# Mutating a nanobody against a Limosilactobacillus Lreu_0056 family protein

The target is a Lreu_0056 family protein from Limosilactobacillus, or possibly one domain of it.

Target sequence: MQETSQKSRLRLTDQQLSILVGLAMDPKWLTEQLNSNQLVYGVIKPSDTVPKGIGENESFLIAAGERQRIIYFSVNEDQTVEIKDSQNNQIRRKKEVTVKQLVRRFYQTSKQQQQVNELVSELRTE

Starting nanobody, numbered sequentially along the chain: QVQLQESGGGLVQAGGSLRLSCAASGNLSNIIRMGWYRQAPGKEREFVASISLNGRTRYADSVKGRFTISRDNAKNTVYLQMNSLKPEDTAVYYCAVLKLSDDDSGELYRYWGQGTQVTVSS

Predicted starting complex, target first:
Amino acid sequence: MQETSQKSRLRLTDQQLSILVGLAMDPKWLTEQLNSNQLVYGVIKPSDTVPKGIGENESFLIAAGERQRIIYFSVNEDQTVEIKDSQNNQIRRKKEVTVKQLVRRFYQTSKQQQQVNELVSELRTE
Amino acid sequence: QVQLQESGGGLVQAGGSLRLSCAASGNLSNIIRMGWYRQAPGKEREFVASISLNGRTRYADSVKGRFTISRDNAKNTVYLQMNSLKPEDTAVYYCAVLKLSDDDSGELYRYWGQGTQVTVSS
């Protein structure tokens, strides 16, 4: 397997990236929400109420019908991904990774890509 | 460490029906999807149908409308109802499970059963 098996110019969809973020932050929570048909991807709108430190146009994963757990994330121009894990409207954990790190870990082989895309097919969008 | 046992295969005439069952045992934590694949002689294994634990189904185009995947209320068992069978459906049918690893790695694994033969005679 080549180090850059995704051919350095591969672009992830927002939904693909959200699954990789969830796998990196809390894979058991992610799959539990998928199994219960509760996992929703969305982007923060100006009208949304968010914890301090969350800006407009950040992406999120949430369990539908509950607001106890939300994982927010955004991608910077340098391809760093800032991840903010919120519980009960408070940021409990922050993490910074790169898109390349997420790809190398979870989305490098075609087997991994097929499996992640199966999860993406279960993701609800707002 | 997931064991999958298929049953219900056999010989049937074209136009007939069969119902396959797959019982899962072992470490069943973190299962995401269960499904069926098949492999005819000289061909690659191909997707047939899958069901997520939330009940969403997917089908290969070649079986849509004829095959139905389901899961019983006890979960751990998945079924494939195969109607209007054709000779082209002749294959070994494999149950498969997509599972998240039990640690915090985020790795995904697919486990396979031993397969059950379905033969459709003309």

All structures and binding effects described here are computed predictions, not measurements.

Trial 1. Mutating the binder's isoleucine 31 to tyrosine in CDR1 and serine 105 to aspartate in CDR3 leaves the calculation essentially indifferent, so the starting design remains the baseline. Before and after, position 31 hydrogen bonds to target Asn35 and position 105 to target Arg105. Both bonds use the binder's backbone, which may explain why exchanging these side chains matters so little.

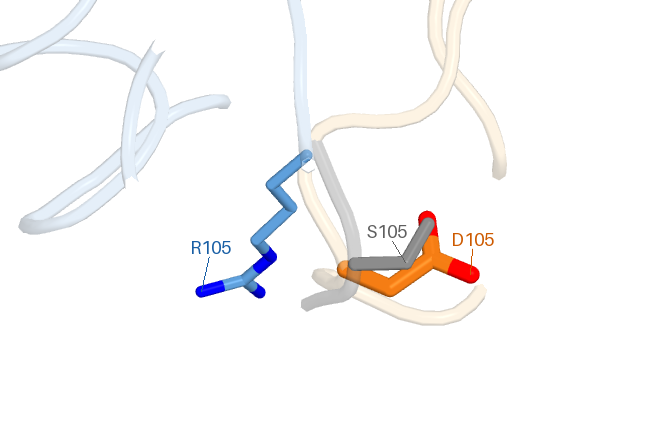
Binder serine 105 to aspartate beside target Arg105, with the old side chain gray, the new one orange and the target blue. Only one of the repeated predictions is pictured each time, with dashes for its possible hydrogen bonds; the description keeps to bonds found in a majority of the models.

Trial 2. Two CDR3 mutations, aspartate 104 to valine and tyrosine 109 to threonine, are strongly disfavored by the calculation. In the baseline, Asp104 only grazes target Pro27 and Arg105, and Tyr109 hardly reaches target Gln115. Yet the mutant cannot be placed reliably on the target. Such faint contacts do not explain a loss this large.

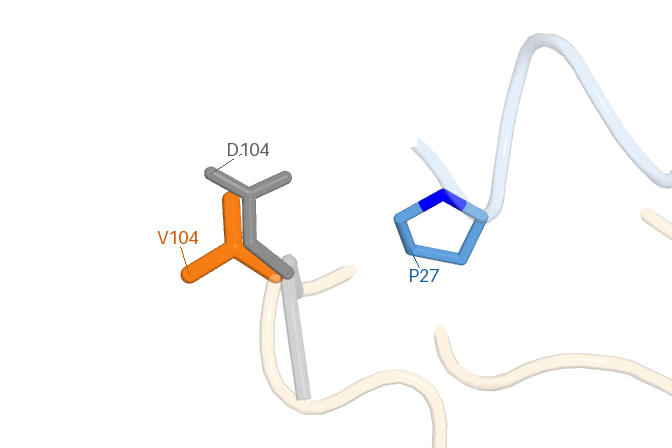
Binder aspartate 104 to valine, with target Pro27.

Trial 3. Asparagine 54 to valine in CDR2 comes with leucine 108 to glutamine in CDR3, and the calculation heavily disfavors the pair. Binder Asn54 rests against target Asn37 and hydrogen bonds to Glu122, while binder Leu108 lies against target Gln115 and Leu119. No dependable complex emerges for the mutant. Valine's side chain cannot hydrogen bond, and glutamine puts a polar group in place of a hydrophobic contact, so either could be responsible.

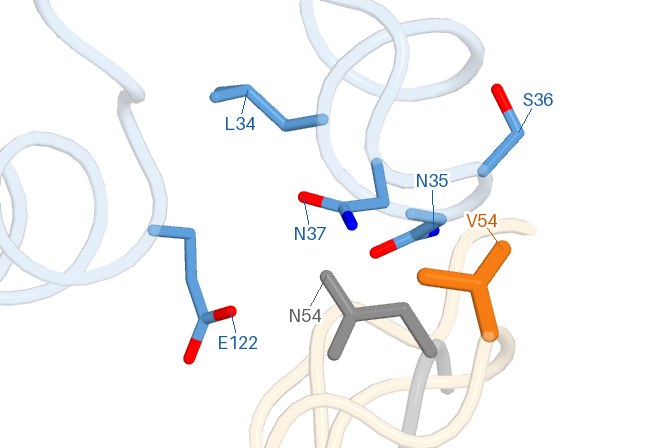
Binder asparagine 54 to valine, with target Leu34, Asn35, Ser36, Asn37 and Glu122.

Trial 4. On its own, leucine 100 to serine in CDR3 is strongly disfavored. The leucine sits against Pro27, Lys28 and Thr31 on a target helix, and with serine the binder's placement becomes uncertain. A small polar side chain probably cannot cover the nonpolar surface offered by the proline ring, the lysine's carbon chain and the threonine's methyl group.

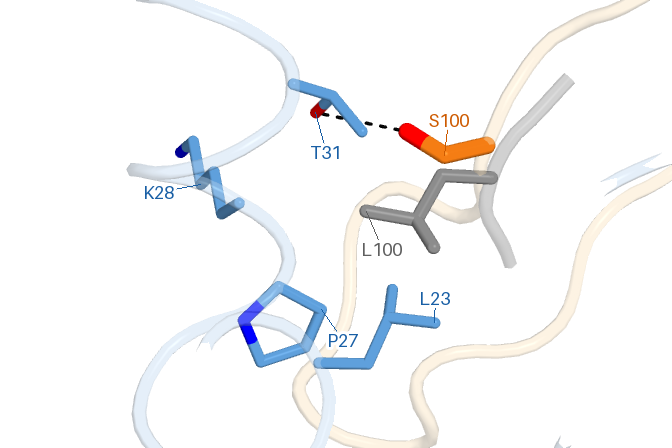
Binder leucine 100 to serine, with target Leu23, Pro27, Lys28 and Thr31.

Trial 5. Leucine 53 to tyrosine in CDR2, together with leucine 100 to valine in CDR3, is favored by the calculation, and both mutations enter the baseline. Tyr53 lies against target Asn35, as the leucine did. Val100 makes only light contact with target Leu23, Pro27 and Thr31, but binder Asn30 now meets target Thr31, and binder Leu108 reaches target Val116. Neither mutation can be credited alone. Read alongside trial 4, the result suggests that position 100 can shrink if it stays hydrophobic, at least with Tyr53 present.

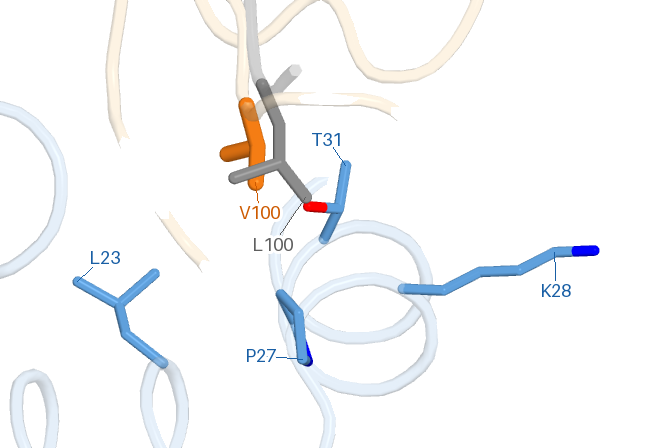
Binder leucine 100 to valine, with target Leu23, Pro27, Lys28 and Thr31.

Trial 6. The mutations are serine 52 to phenylalanine in CDR2 and arginine 110 to aspartate in CDR3; the calculation favors them, and both are carried forward. Where Ser52 only brushes target Glu122, the phenyl ring lies against both Glu118 and Glu122, plausibly covering the carbon portions of these acidic side chains. Position 110 trades a salt bridge with target Glu118 for a hydrogen bond to Gln115. Binder Arg33 gives up its salt bridge to target Glu122 and pairs with Glu118, while binder Asn30 loses its contact with target Thr31. The gain could come from the packing, the rearranged charges or both.

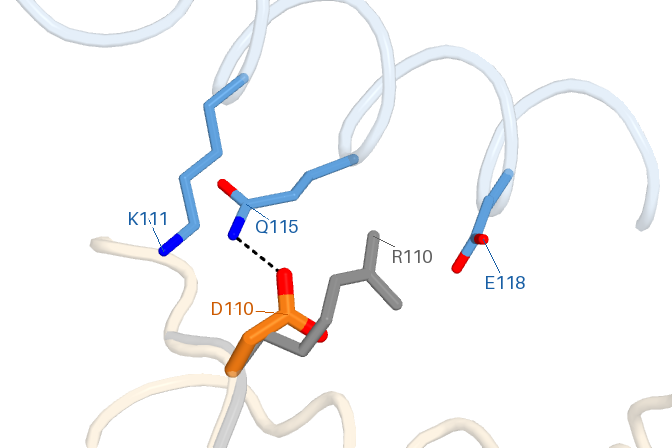
Binder arginine 110 to aspartate, with target Lys111, Gln115 and Glu118.

Trial 7. Changing arginine 33 to asparagine in CDR1 and arginine 56 to leucine in CDR2 is disfavored by a wide margin. In the baseline, these arginines form salt bridges with target Glu118 and Glu122, respectively. Without them, the calculation finds no trustworthy binding arrangement. Removing two positive charges that face an acidic patch is a likely cause, though this trial cannot say which matters more.

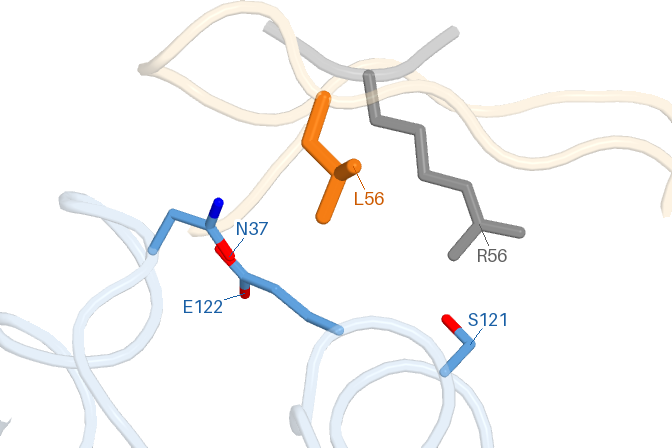
Binder arginine 56 to leucine, with target Asn37, Ser121 and Glu122.

Trial 8. Within CDR2, asparagine 54 to aspartate and arginine 58 to serine are together strongly disfavored. Asp54 stays against target Asn35 and adds a hydrogen bond between their backbones, but loses the contact with target Asn37 and the hydrogen bond to Glu122. Arg58 skims target Glu118 and Ser121, whereas Ser58 has no lasting contact. Binder Leu98 and Leu108 also lose target Glu118 and Val116, respectively. Both mutations make the loop more negative near the target's glutamates, so repulsion may contribute.

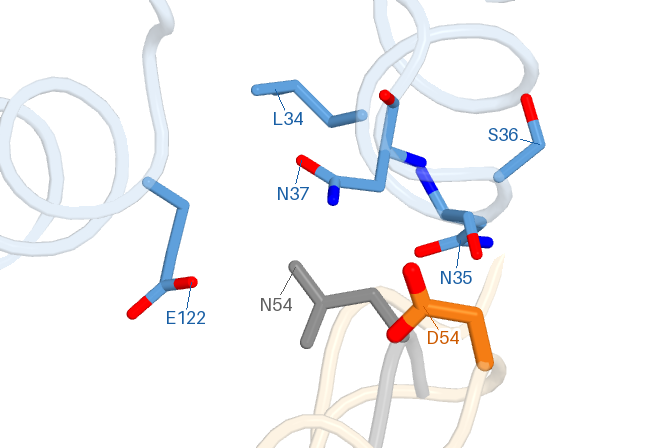
Binder asparagine 54 to aspartate, with target Leu34, Asn35, Ser36, Asn37 and Glu122.

Trial 9. Phenylalanine 52 to tyrosine is the sole mutation, and the calculation sharply disfavors it. The ring still rests on target Glu122, but its packing against Glu118 gives way to a hydrogen bond, and binder Ile32 loses contact with target Thr31. Accommodating the extra hydroxyl may shift the binder, or burying it may cost more than the bond repays. A new hydrogen bond does not guarantee better predicted binding.

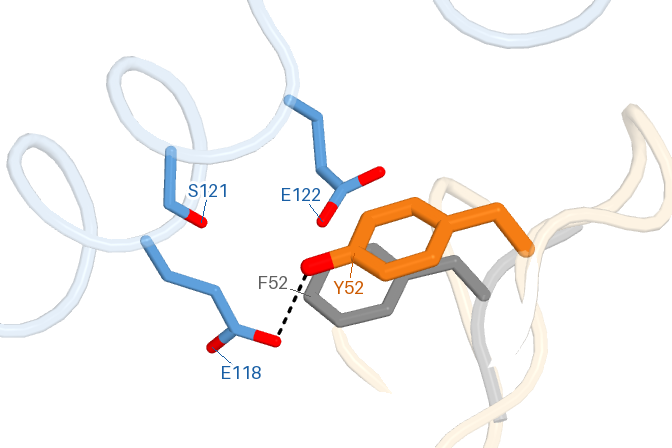
Binder phenylalanine 52 to tyrosine, with target Glu118, Ser121 and Glu122.

Trial 10. Combining phenylalanine 52 to asparagine with asparagine 54 to arginine gives a heavily disfavored design. Asn52 touches and hydrogen bonds to target Glu122 but lacks the ring's contact with Glu118. Arg54 lies against target Ser36 and Asn37, giving up the Asn35 contact and the bond to Glu122. Although arginine could in principle pair with that glutamate, no such salt bridge appears. Losses at either position could account for the result.

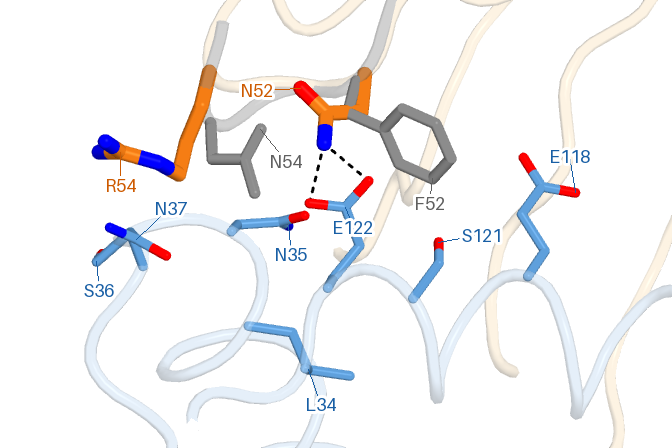
Binder asparagine 54 to arginine and phenylalanine 52 to asparagine, with target Asn35, Ser36, Asn37, Glu118 and Glu122.

Trial 11. Phenylalanine 52 to histidine in CDR2 and leucine 98 to tyrosine in CDR3 are strongly disfavored by the calculation. The original residues press on the same target helix, Phe52 at Glu118 and Glu122, and Leu98 at Gln115 and Glu118. The mutant's position is too uncertain to assign contacts. Histidine is more polar than phenylalanine and tyrosine is bulkier than leucine, so either might disturb this packing.

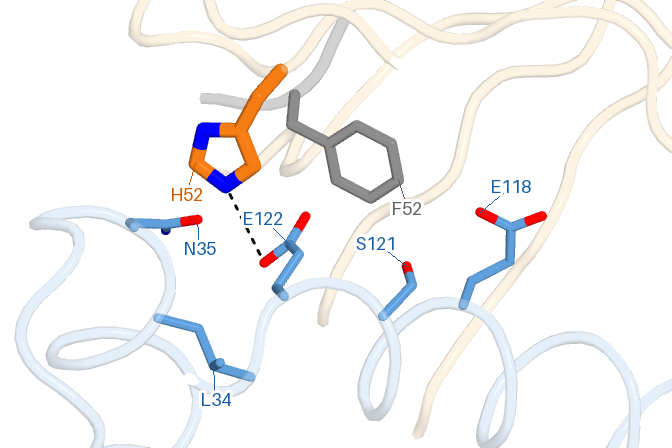
Binder phenylalanine 52 to histidine, with target Leu34, Asn35, Glu118, Ser121 and Glu122.

Trial 12. When leucine 98 is mutated to isoleucine alone, the calculation strongly disfavors the result. Leucine fits against target Gln115 and Glu118, while the isoleucine variant yields no reliable complex. The two residues share their size and hydrophobic character, but isoleucine branches closer to the backbone. This suggests that position 98 depends on shape, either to fit the helix or to support CDR3.

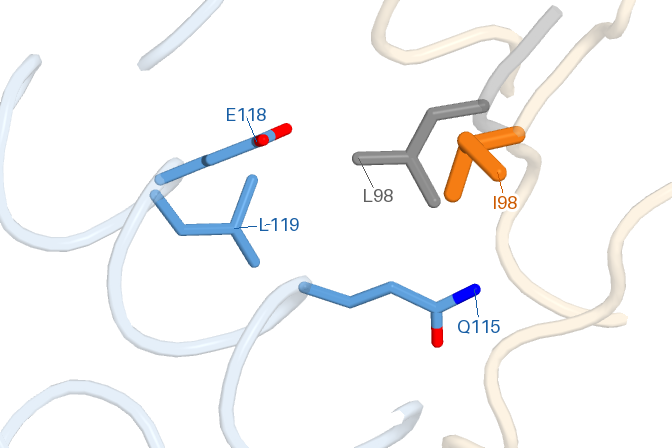
Binder leucine 98 to isoleucine, with target Gln115, Glu118 and Leu119.

Trial 13. The neighboring CDR2 mutations phenylalanine 52 to leucine and tyrosine 53 to phenylalanine are disfavored by a large margin. The baseline sets Phe52 against target Glu118 and Glu122, and Tyr53 against target Asn35, whereas the mutant has no well-defined placement. One position loses a flat ring and the other a hydroxyl, and their effects cannot be separated. Keeping the pair hydrophobic is apparently not enough.

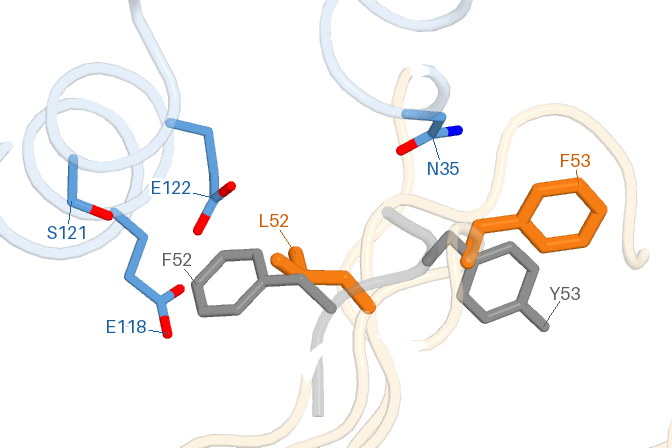
Binder phenylalanine 52 to leucine and tyrosine 53 to phenylalanine, with target Asn35, Glu118, Ser121 and Glu122.

Trial 14. Asparagine 54 to glutamine, which lengthens the side chain by one carbon, is strongly disfavored. Gln54 lies against target Ser36 and Asn37, without the Asn35 contact or the hydrogen bond to Glu122. Elsewhere, binder Arg33 and Val100 gain packing against target Glu118 and Thr31, respectively, and the backbone of binder Asp102 bonds to target Lys28. However, binder Leu98 loses target Glu118, and binder Leu108 loses target Val116. Asparagine's shorter reach seems to position its amide in a way that suits the whole interface.

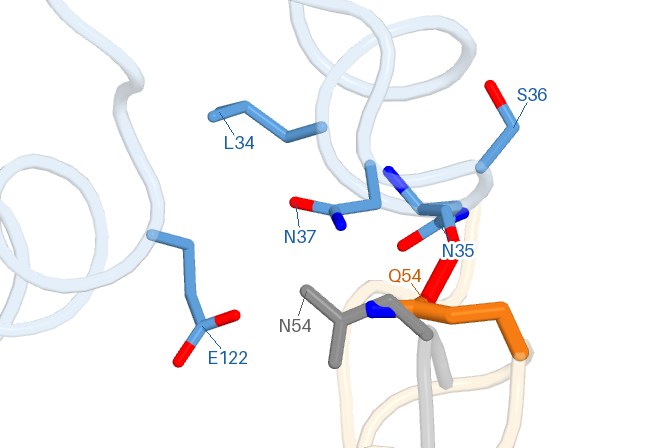
Binder asparagine 54 to glutamine, with target Leu34, Asn35, Ser36, Asn37 and Glu122.

Trial 15. Arginine 56 to serine in CDR2 is favored by the calculation and joins the baseline. Arginine's packing and salt bridge with target Glu122 are replaced by a hydrogen bond to the same residue. In the resulting design, binder Arg58 forms a salt bridge with that glutamate, so it still has a charged partner. Serine may provide a polar contact with less crowding. A positive charge at position 56 is thus dispensable here, which suggests that trial 7 suffers from the change at position 33, from leucine at 56, or from the combination.

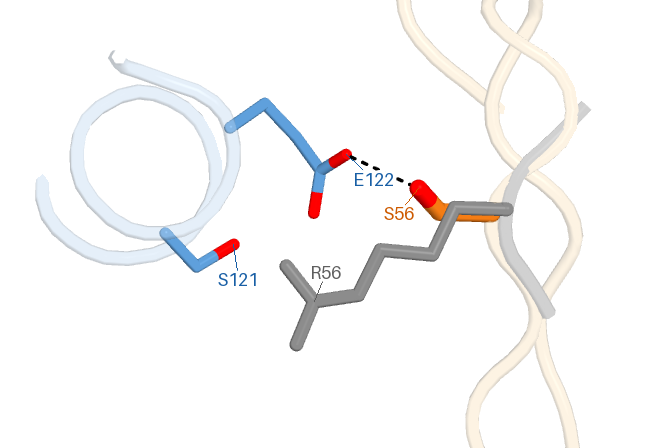
Binder arginine 56 to serine, with target Ser121 and Glu122.

Trial 16. Isoleucine 32 to methionine in CDR1 accompanies phenylalanine 52 to histidine, and the calculation heavily disfavors them. Met32 keeps isoleucine's contacts with target Thr31 and Leu119 and adds Leu34 and Asn35. His52 retains target Glu122 but exchanges Glu118 for Asn35, and binder Asn54 gains a hydrogen bond to the backbone of target Leu34. Meanwhile, binder Leu98 and Leu108 lose target Glu118 and Val116, respectively. The gains around one target helix apparently fail to repay the losses along the other.

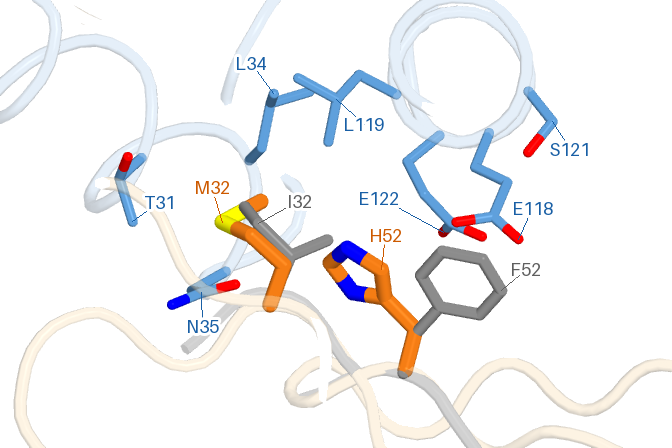
Binder isoleucine 32 to methionine and phenylalanine 52 to histidine, with target Thr31, Leu34, Asn35, Glu118, Leu119 and Glu122.

Trial 17. In CDR3, glycine 106 to phenylalanine with tyrosine 109 to tryptophan is strongly disfavored. Binder Gly106 lightly touches target Leu23, Pro27 and Phe106, and binder Tyr109 grazes target Gln115. With the larger residues, no convincing complex is predicted. There may be too little room for them, or the loop may need glycine's flexibility, but the contacts do not settle the cause.

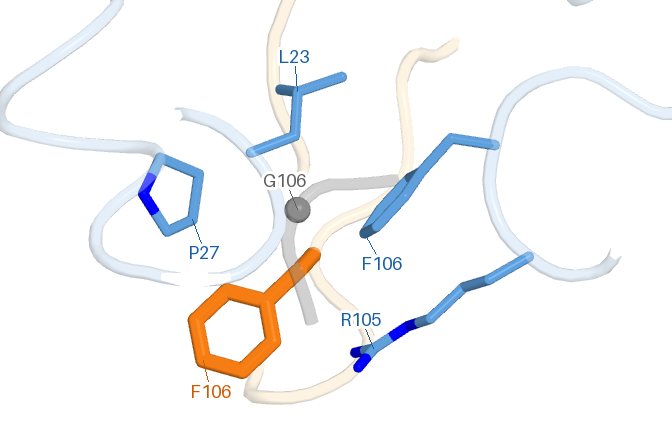
Binder glycine 106 to phenylalanine, with target Leu23, Pro27, Arg105 and Phe106.

The best design overall is the baseline from trial 15, which the calculation strongly favors over the start. It carries serine 52 to phenylalanine, leucine 53 to tyrosine, arginine 56 to serine, leucine 100 to valine and arginine 110 to aspartate, and its interface is predicted with confidence.

Final sequence: QVQLQESGGGLVQAGGSLRLSCAASGNLSNIIRMGWYRQAPGKEREFVASIFYNGSTRYADSVKGRFTISRDNAKNTVYLQMNSLKPEDTAVYYCAVLKVSDDDSGELYDYWGQGTQVTVSS

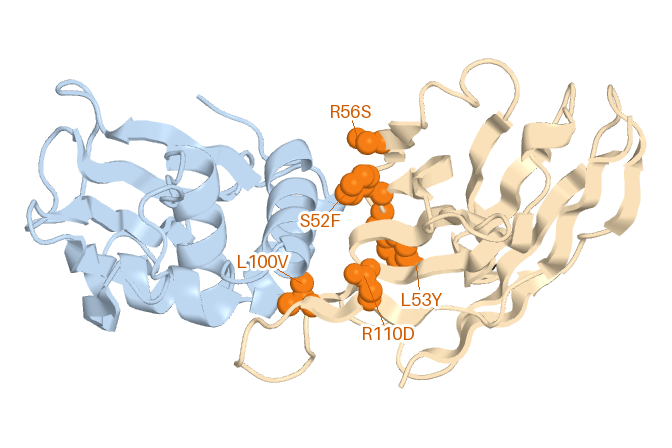
The whole final complex, with the target pale blue, the binder pale orange and the side chains that differ from the start as orange spheres.

The predictions favor a binder that packs closely along the target helix from Gln115 to Glu122 while also reaching target Thr31 and Asn35. The clearest preferences, each isolated by a single mutation, are phenylalanine over tyrosine at binder position 52, asparagine over glutamine at 54, serine over arginine at 56, and leucine over isoleucine at 98. Position 100 appears to want a hydrophobic side chain. Binder Ile32 and Leu108 supply nonpolar packing around target Leu119, while binder Tyr53 rests on target Asn35.

Around that packing, the favored design gives the target's polar groups suitable partners. Binder Arg33 and Arg58 pair with target Glu118 and Glu122, respectively. The short side chains of binder Asn54 and Ser56 hydrogen bond to target Glu122, and binder Asp110 to target Gln115. Binder positions 31 and 105 bond through their backbones and tolerate the one pair of replacements tried.

The predictions argue against serine at position 100, removing both arginines at 33 and 56, and changes that sacrifice packing on target Val116 and Glu118 for contacts elsewhere. They also caution against assuming that lightly touching CDR3 residues are free to vary, or that a chemically similar side chain will do at positions 52, 54 and 98.